# Side-chain changes in an antibody Fv against a helix-turn-helix protein

## The starting design

The starting design is an antibody Fv modelled against a helix-turn-helix domain protein from Bacteroidales. It sits across a patch of helices and adjoining loops, which it reaches with CDR-H2 and CDR-H3 of the heavy chain and CDR-L1 and CDR-L3 of the light chain.

Target sequence: MKSPIELYVSKKAKEHRLAKGWSLRYLADCMNVSHTFIKNIEDPESDKAYNLDHINMLAKVFECKISDLLPTYPLD

Starting design: VH: QVQLVQSGAEVKKPGASVKVSCKASGYTFTRFSINWVRQAPGQGLEWMGEINKKLDRIYYDEKFQGRVTMTRDTSISTAYMELSRLRSDDTAVYYCARPYRPSDRALYYWGQGTTVTVSS VL: DIQMTQSPSFLSASVGDRVTITCRASQSIDNFLAWYQQKPEKAPKRLIYKATTLSSGVPSRFSGSGSGTEFTLTISSLQPEDFATYYCQQYDGILRTFGQGTKLEIK

In silico complex, binder last:
Amino acid sequence: MKSPIELYVSKKAKEHRLAKGWSLRYLADCMNVSHTFIKNIEDPESDKAYNLDHINMLAKVFECKISDLLPTYPLD
Amino acid sequence: QVQLVQSGAEVKKPGASVKVSCKASGYTFTRFSINWVRQAPGQGLEWMGEINKKLDRIYYDEKFQGRVTMTRDTSISTAYMELSRLRSDDTAVYYCARPYRPSDRALYYWGQGTTVTVSS
Amino acid sequence: DIQMTQSPSFLSASVGDRVTITCRASQSIDNFLAWYQQKPEKAPKRLIYKATTLSSGVPSRFSGSGSGTEFTLTISSLQPEDFATYYCQQYDGILRTFGQGTKLEIK
Repeated sequence: MKSPIELYVSKKAKEHRLAKGWSLRYLADCMNVSHTFIKNIEDPESDKAYNLDHINMLAKVFECKISDLLPTYPLD
Repeated sequence: QVQLVQSGAEVKKPGASVKVSCKASGYTFTRFSINWVRQAPGQGLEWMGEINKKLDRIYYDEKFQGRVTMTRDTSISTAYMELSRLRSDDTAVYYCARPYRPSDRALYYWGQGTTVTVSS
Repeated sequence: DIQMTQSPSFLSASVGDRVTITCRASQSIDNFLAWYQQKPEKAPKRLIYKATTLSSGVPSRFSGSGSGTEFTLTISSLQPEDFATYYCQQYDGILRTFGQGTKLEIK
């Protein structure tokens, strides 16, 4: 199971992807990972999560702030 | 008004290179990707590649990898596609195109096309 | 890579007819499909994107349907200006693939 902060980041990244109208495959290609990797991360039942380097790349790819993908305050 | 105006027709011999230009106007050039698509006489459309608007990423279809180079000069809002080691089956009309919105991926605005003829 | 197969390759029809062109993807592309119309010596014109969304200024007689691997373009009442070649294109990932085209002639 993902931790609360891992779930938060996965959800925020998915929101950005959908807002741009992008496929799982396109985001995966932009990040040089498999589309299965993105699919698993977006599945809330999976234990796969973005690491810090992934979050940095997500911000570059989405053209957003790194802080846009993270909670402002710690989660329980 | 968005416009993509391409360079004129080219006649080349096998083994040479060709560089087609695509001058953009009516929008902020650096916000959009530019795609290149070609069409051989009597044939269908064939996607060649994409030069990304910001990440300095360039994607080529495998068929053209190693022979195609896509560049841009943002100071004059112009994209370029260069194809080297030309063969007769590279004879085609070459188009540049971009999506409607910066994040879109389906192409919407097209240049008028540039005819490249490769003959011995 | 994802192959796109159109059928038929050639179609002849009369003004007023309903025309259907199909496009099949070799693997699921969800709804990341566009339809283009191309007239002789002209650049392609996008008719539809996201499988079903009409581009601005495209007449309502054009419609798209399908998702996954099977897609259709329908012209509900064929007009003389619809004589053209039609292409589908998948844009699911970075790589794009066009179908081979369907040439539509008006009788």

Antibody residues carry the prefix H: or L: for the heavy or light chain, and residues without a prefix belong to the target. Numbering runs sequentially along each chain and follows no antibody scheme.

In CDR-H2, H:Lys54 lies against Glu63, H:Leu55 rests on Lys60 and Val61, and H:Arg57 donates a hydrogen bond to the backbone of Cys30. In CDR-H3, H:Ser103 touches Lys20 and makes a backbone hydrogen bond with Trp22, while H:Arg105 leans on Tyr26.

On the light-chain side, L:Phe32 covers Trp22 and Ser23. L:Asp92 hydrogen bonds to Ser23 and forms a salt bridge with Arg25. L:Ile94 sits against Tyr26 and Asp29, with a backbone hydrogen bond to the latter.

All structures here are predictions, and every statement about binding comes from a calculation on those structures, not from a measurement. Each variant is compared with the working design, the best one up to that point.

## Design 1: H:S103D

Replacing H:Ser103 in CDR-H3 with aspartate improves predicted binding. Like serine, aspartate touches Lys20 and makes the backbone hydrogen bond with Trp22, but its carboxylate also forms a salt bridge with the lysine. Elsewhere, L:Asp92 loses its side-chain hydrogen bond to Ser23. The new charge pair probably outweighs that loss, since it turns a simple contact into an electrostatic attraction. H:S103D enters the working design.

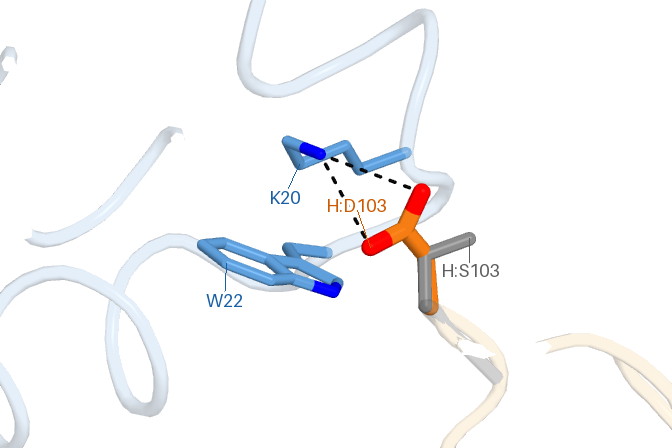
H:S103D beside Lys20 and Trp22, with the old side chain in gray, the new one in orange and target residues in blue. Dashes in these pictures mark polar contacts in a single prediction; only those that persist from model to model count as bonds in the text.

## Design 2: L:G93Y

With tyrosine in place of L:Gly93 in CDR-L3, computed binding goes down sharply. The glycine only grazes Ser23, Arg25, Tyr26 and Asp29, but it lies between L:Asp92 and L:Ile94, which both engage the target. The tyrosine variant cannot be placed reliably on the target, so its contacts are unknown. A large ring may not fit here, or the loop may need a backbone shape that glycine adopts most easily. The change is discarded.

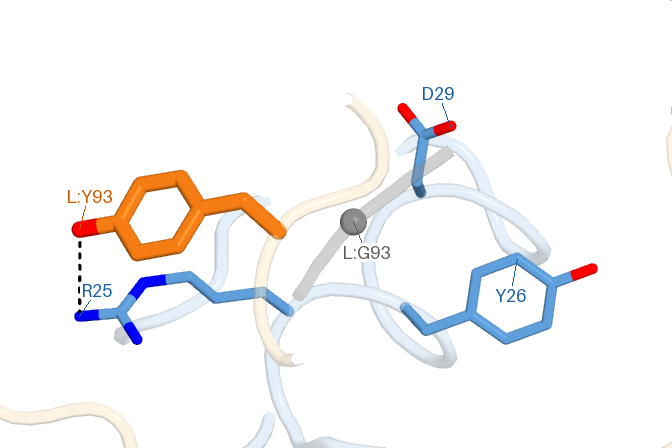
L:G93Y with target residues Arg25, Tyr26 and Asp29.

## Design 3: H:R105N

Changing H:Arg105 in CDR-H3 to asparagine is strongly disfavored by the calculation. Arginine lies against Tyr26, and its long chain and flat guanidinium group are well suited to an aromatic neighbor. The asparagine variant yields no trustworthy model of the complex, though a short polar amide would plausibly cover much less of the ring. The working design keeps arginine.

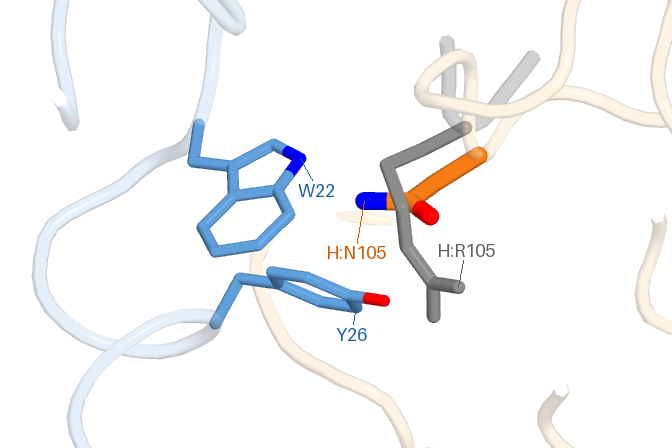
H:R105N with target residues Trp22 and Tyr26.

## Design 4: H:K54V and L:G93N

This design puts valine at H:54 in CDR-H2 and asparagine at L:93 in CDR-L3, and predicted affinity increases. Where the lysine lay against Glu63, valine settles among Trp22, Cys30 and Val61, a largely nonpolar cluster that suits a compact hydrocarbon side chain. L:Asn93 makes fuller contact with Arg25 than glycine did, and L:Ser28 gains a backbone hydrogen bond to the same arginine.

Both sites gain contacts, so this comparison alone cannot assign the credit. Both changes are carried forward.

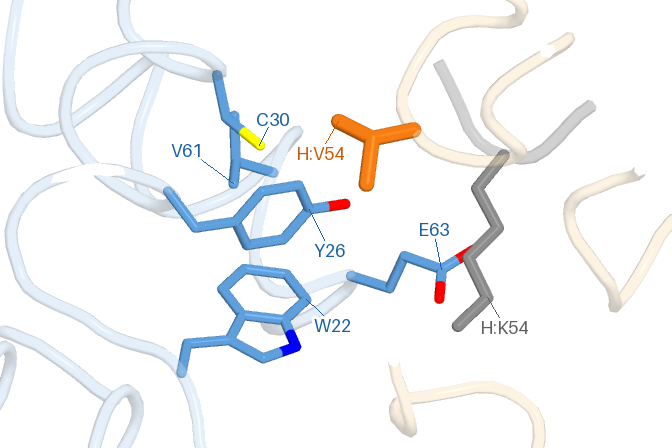
H:K54V with target residues Trp22, Tyr26, Cys30, Val61 and Glu63.

## Design 5: H:V54F and H:R57F

When H:Val54 and H:Arg57 in CDR-H2 both become phenylalanine, predicted binding is greatly reduced. H:Phe54 still meets Trp22 and Val61, but it trades Cys30 for the charged Glu63. H:Phe57 has no side-chain donor to replace arginine's hydrogen bond to the Cys30 backbone, and it only brushes that residue. Either ring, or both, could be responsible. Neither is retained.

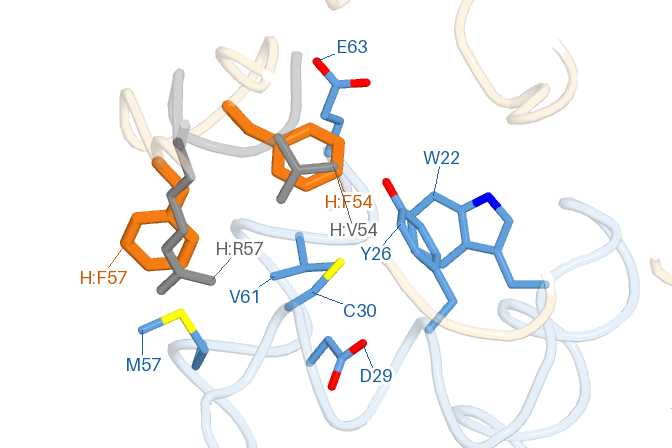
H:V54F and H:R57F with target residues including Trp22, Cys30, Val61 and Glu63.

## Design 6: H:L55Y

Tyrosine in place of H:Leu55 in CDR-H2 is computed to be highly unfavorable. In the working design, the leucine makes only glancing contact with Met57 and Lys60. Tyrosine rests more fully on Lys60, and H:Arg105 picks up contact with Trp22, but the neighboring H:Val54 loses its packing against Trp22, Cys30 and Val61. The larger side chain appears to gain its own contact at the expense of a more valuable one next door. Leucine stays.

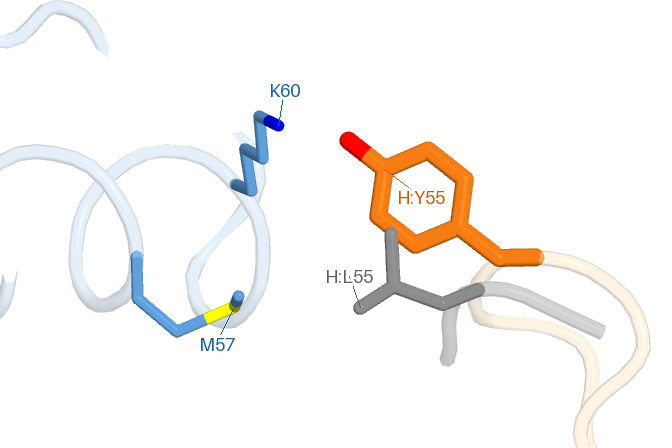
H:L55Y with target residues Met57 and Lys60.

## Design 7: L:N93G

Returning L:Asn93 to glycine makes computed binding go up. The asparagine's packing against Arg25 disappears, as do the hydrogen bonds that L:Gln27 and L:Ser28 made to that residue. Glycine again only skims Ser23, Arg25, Tyr26 and Asp29. The contacts do not explain the gain, although a less strained CDR-L3 is one possibility.

This becomes the working design, and it also clarifies design 4. It differs from design 1 only by H:K54V, so the valine accounts for that earlier improvement, while the asparagine was a cost.

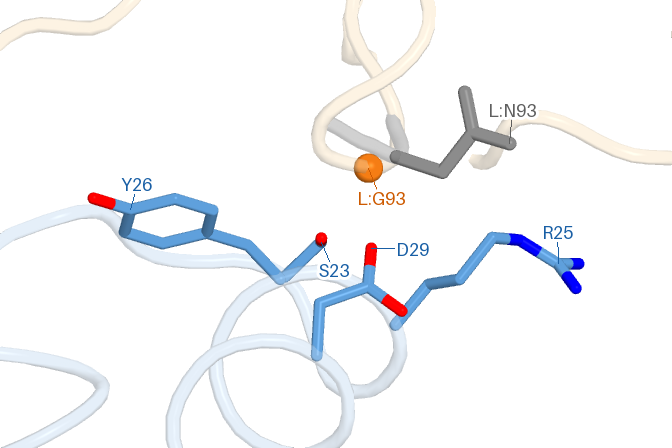
L:N93G with target residues Ser23, Arg25, Tyr26 and Asp29.

## Design 8: L:Q27V

Substituting valine for L:Gln27 in CDR-L1 leaves predicted binding essentially unchanged. The glutamine only just reaches Arg25, and the shorter valine makes no consistent contact with the target. This position at the rim seems to contribute little with either side chain. The working design keeps glutamine.

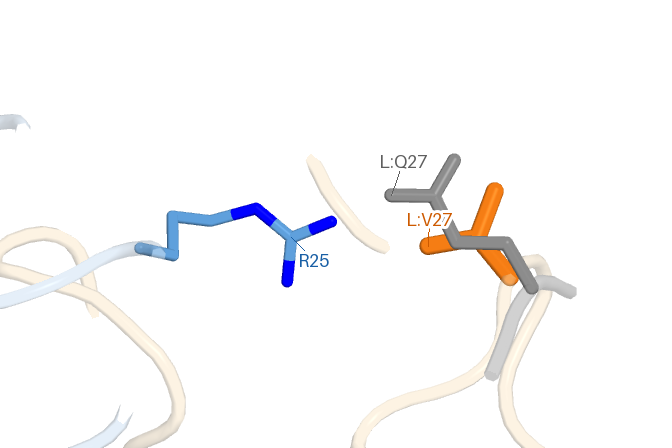
L:Q27V with target residue Arg25.

## Design 9: H:R105V

Predicted affinity decreases when H:Arg105 becomes valine. Valine still touches Tyr26, but H:Val54 comes away from Trp22 and Cys30. Contact with the tyrosine is evidently not the whole requirement, and arginine's length may help seat the heavy chain as a whole. The penalty is smaller than for asparagine, perhaps because valine preserves some nonpolar packing. The change is not kept.

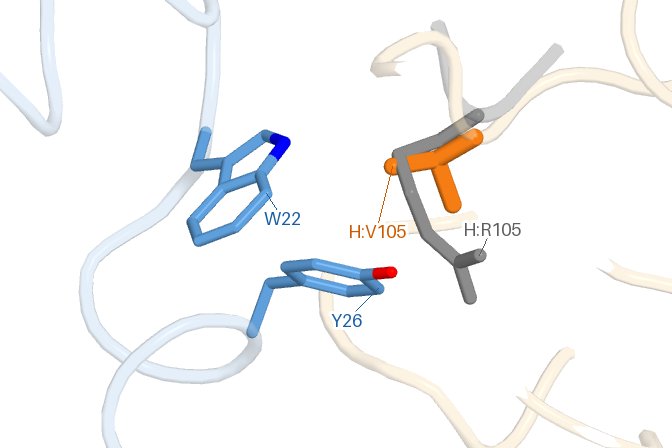
H:R105V with target residues Trp22 and Tyr26.

## Design 10: H:V54I and H:R57T

With isoleucine at H:54 and threonine at H:57, computed binding stays about the same. Isoleucine keeps valine's contacts with Trp22 and Val61, though not with Cys30. Threonine makes no lasting contact with the target, so the hydrogen bond to the Cys30 backbone is also lost.

Both changes may be nearly neutral, or one may offset the other. In this combination, at least, the arginine's hydrogen bond is dispensable. The working design remains that of design 7.

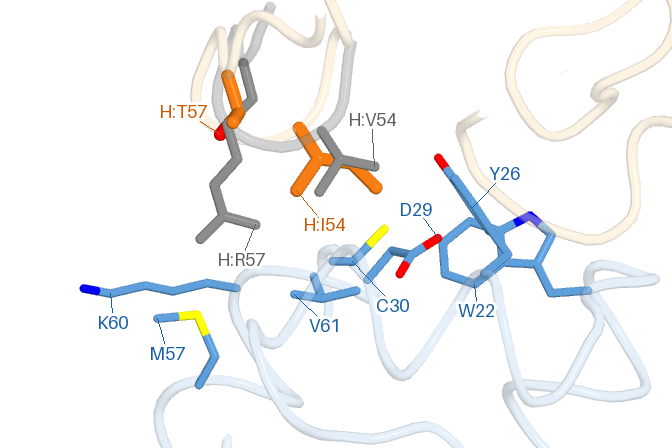
H:V54I and H:R57T with target residues including Trp22, Asp29, Cys30 and Val61.

## Design 11: H:D103P

Proline in place of H:Asp103 reduces predicted binding. Aspartate provides a salt bridge to Lys20 and a backbone hydrogen bond with Trp22, although it sits near the like charge of Glu63. Proline, which has neither a charge nor a backbone NH, loses both interactions and only lightly touches Ala19, Lys20 and Gly21.

L:Phe32 also loses its contact with Trp22. Neither a regained hydrogen bond from L:Gln27 to Arg25 nor relief of any repulsion from Glu63 appears to compensate. Aspartate is retained.

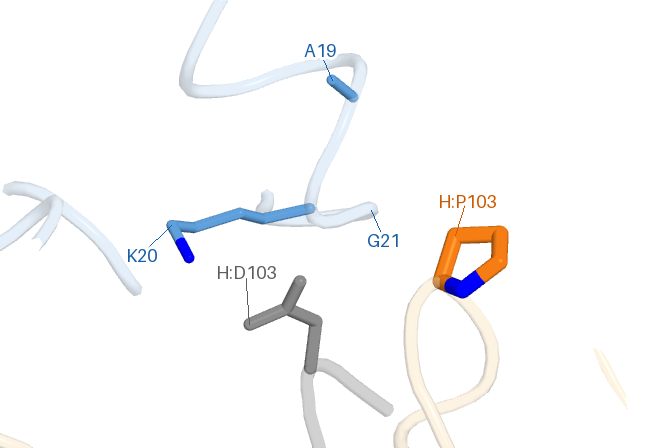
H:D103P with target residues Ala19, Lys20 and Gly21, shown with the previous binder superimposed on the new pose.

## Design 12: H:V54R

The calculation disfavors arginine in place of H:Val54. Arginine keeps contact with Trp22, hydrogen bonds to the backbone of Val61 and forms a salt bridge with Glu63. However, it gives up valine's packing against Cys30 and Val61 and brings a positive charge close to Lys20.

Polar interactions at a protein surface compete with water, and here they seem to be worth less than the nonpolar fit they replace. The original lysine also ranks below valine, which supports this reading. Valine stays.

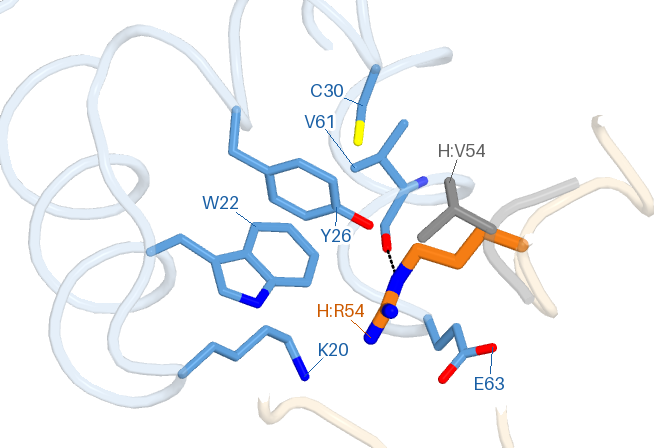
H:V54R with target residues including Lys20, Trp22, Cys30, Val61 and Glu63.

## Design 13: H:N52R and H:Y59A

In CDR-H2, H:Asn52 becomes arginine and H:Tyr59 becomes alanine, and predicted affinity falls steeply. The asparagine hydrogen bonds to Tyr26, whereas arginine merely lies against it. Alanine loses the slight contact that H:Tyr59 had with Asp29.

The surrounding interface also shifts. H:Arg57 gains packing against Cys30 and a hydrogen bond to the Asp29 backbone, and L:Ser28 gains a backbone hydrogen bond to Arg25. Meanwhile, H:Val54 leaves Cys30, and L:Ile94 loses its backbone hydrogen bond to Asp29. The effects of the two changes cannot be separated, and both are dropped.

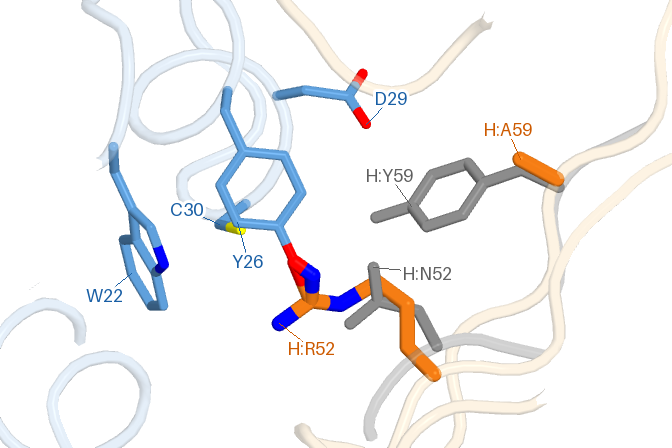
H:N52R and H:Y59A with target residues Trp22, Tyr26, Asp29 and Cys30.

## Design 14: H:R57F

Phenylalanine at H:57, this time on its own, greatly reduces predicted binding. The hydrogen bond to the Cys30 backbone gives way to a marginal contact, and H:Val54 loses Trp22. This change could therefore account for the result of design 5, leaving the effect of H:V54F unresolved.

Threonine also lacks the hydrogen bond, yet it is tolerated alongside H:Ile54. The penalty here may thus owe more to a rigid, bulky ring disturbing the seating of CDR-H2 than to the missing bond. The working design keeps arginine.

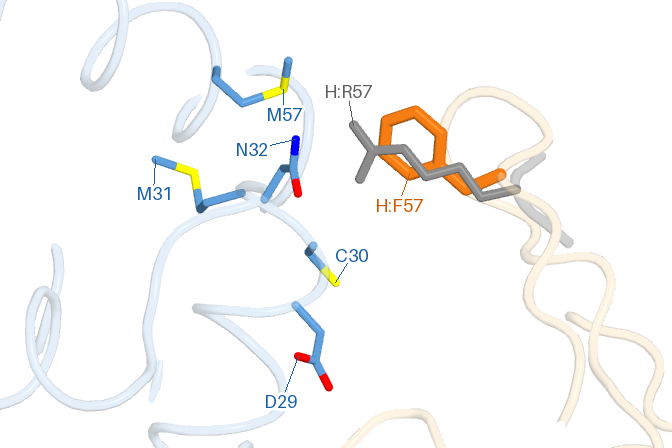
H:R57F with target residues Asp29, Cys30, Met31, Asn32 and Met57.

## Design 15: H:N52L

Exchanging H:Asn52 for leucine is computed to be unfavorable. Leucine is similar in shape but cannot make the side-chain hydrogen bond to Tyr26, which it now scarcely contacts. H:Val54 also loses Trp22 and Cys30. Both replacements tried at H:52 remove this bond and coincide with poorer packing at H:54, suggesting that asparagine helps position the loop. The change is rejected.

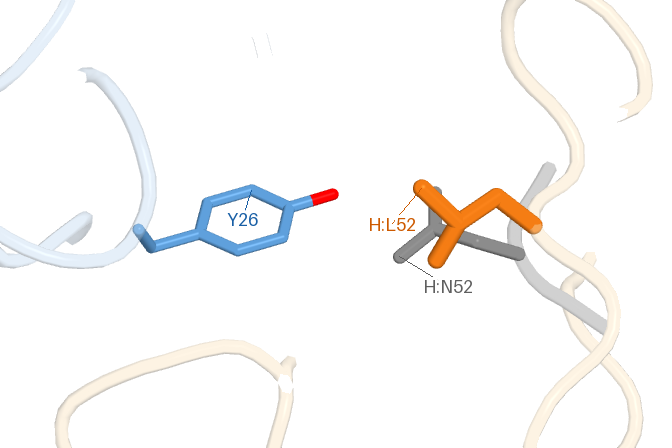
H:N52L with target residue Tyr26.

## The final design

The best of the series is design 7. It differs from the start by H:K54V and H:S103D, its predicted binding is greatly improved, and its interface is modelled with confidence.

Final design: VH: QVQLVQSGAEVKKPGASVKVSCKASGYTFTRFSINWVRQAPGQGLEWMGEINKVLDRIYYDEKFQGRVTMTRDTSISTAYMELSRLRSDDTAVYYCARPYRPDDRALYYWGQGTTVTVSS VL: DIQMTQSPSFLSASVGDRVTITCRASQSIDNFLAWYQQKPEKAPKRLIYKATTLSSGVPSRFSGSGSGTEFTLTISSLQPEDFATYYCQQYDGILRTFGQGTKLEIK

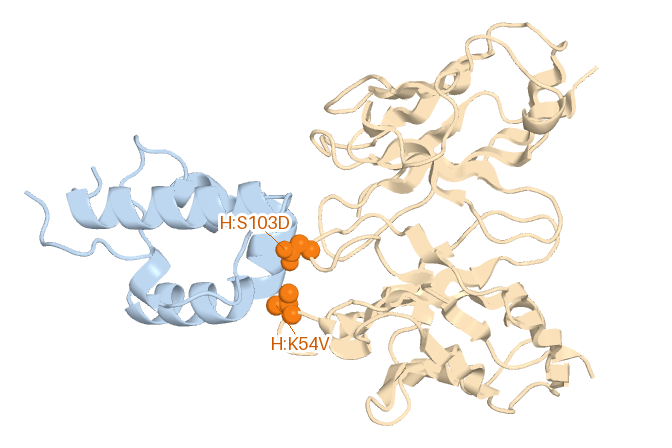
The whole final complex, with the target in pale blue, the binder in pale orange and the side chains introduced by H:K54V and H:S103D as orange spheres.

## What this target wants from a binder

The predictions favor a compact aliphatic side chain at H:54, set against Trp22, Cys30 and Val61. Valine serves well, and isoleucine is tolerated when paired with H:Thr57. Around this nonpolar center, the favored design matches the target's charges: H:Asp103 pairs with Lys20, L:Asp92 with Arg25 and H:Lys53 with Glu63, although only the first of these positions is varied here.

Tyr26 is best met by a small hydrogen-bonding residue, H:Asn52, and the long side chain of H:Arg105. H:Arg57 reaches the Cys30 backbone. In the light chain, L:Phe32 and L:Ile94 supply further packing, glycine is preferred at L:93, and L:27 accepts either glutamine or valine.

The calculations disfavor long, positively charged side chains at H:54, proline at H:103, leucine at H:52 and short replacements at H:105. They strongly disfavor the aromatic rings tried at H:55, H:57 and L:93. Several of the disfavored changes loosen H:Val54 from its patch without altering that residue, so any new contact should be weighed against what it displaces elsewhere in the modelled interface.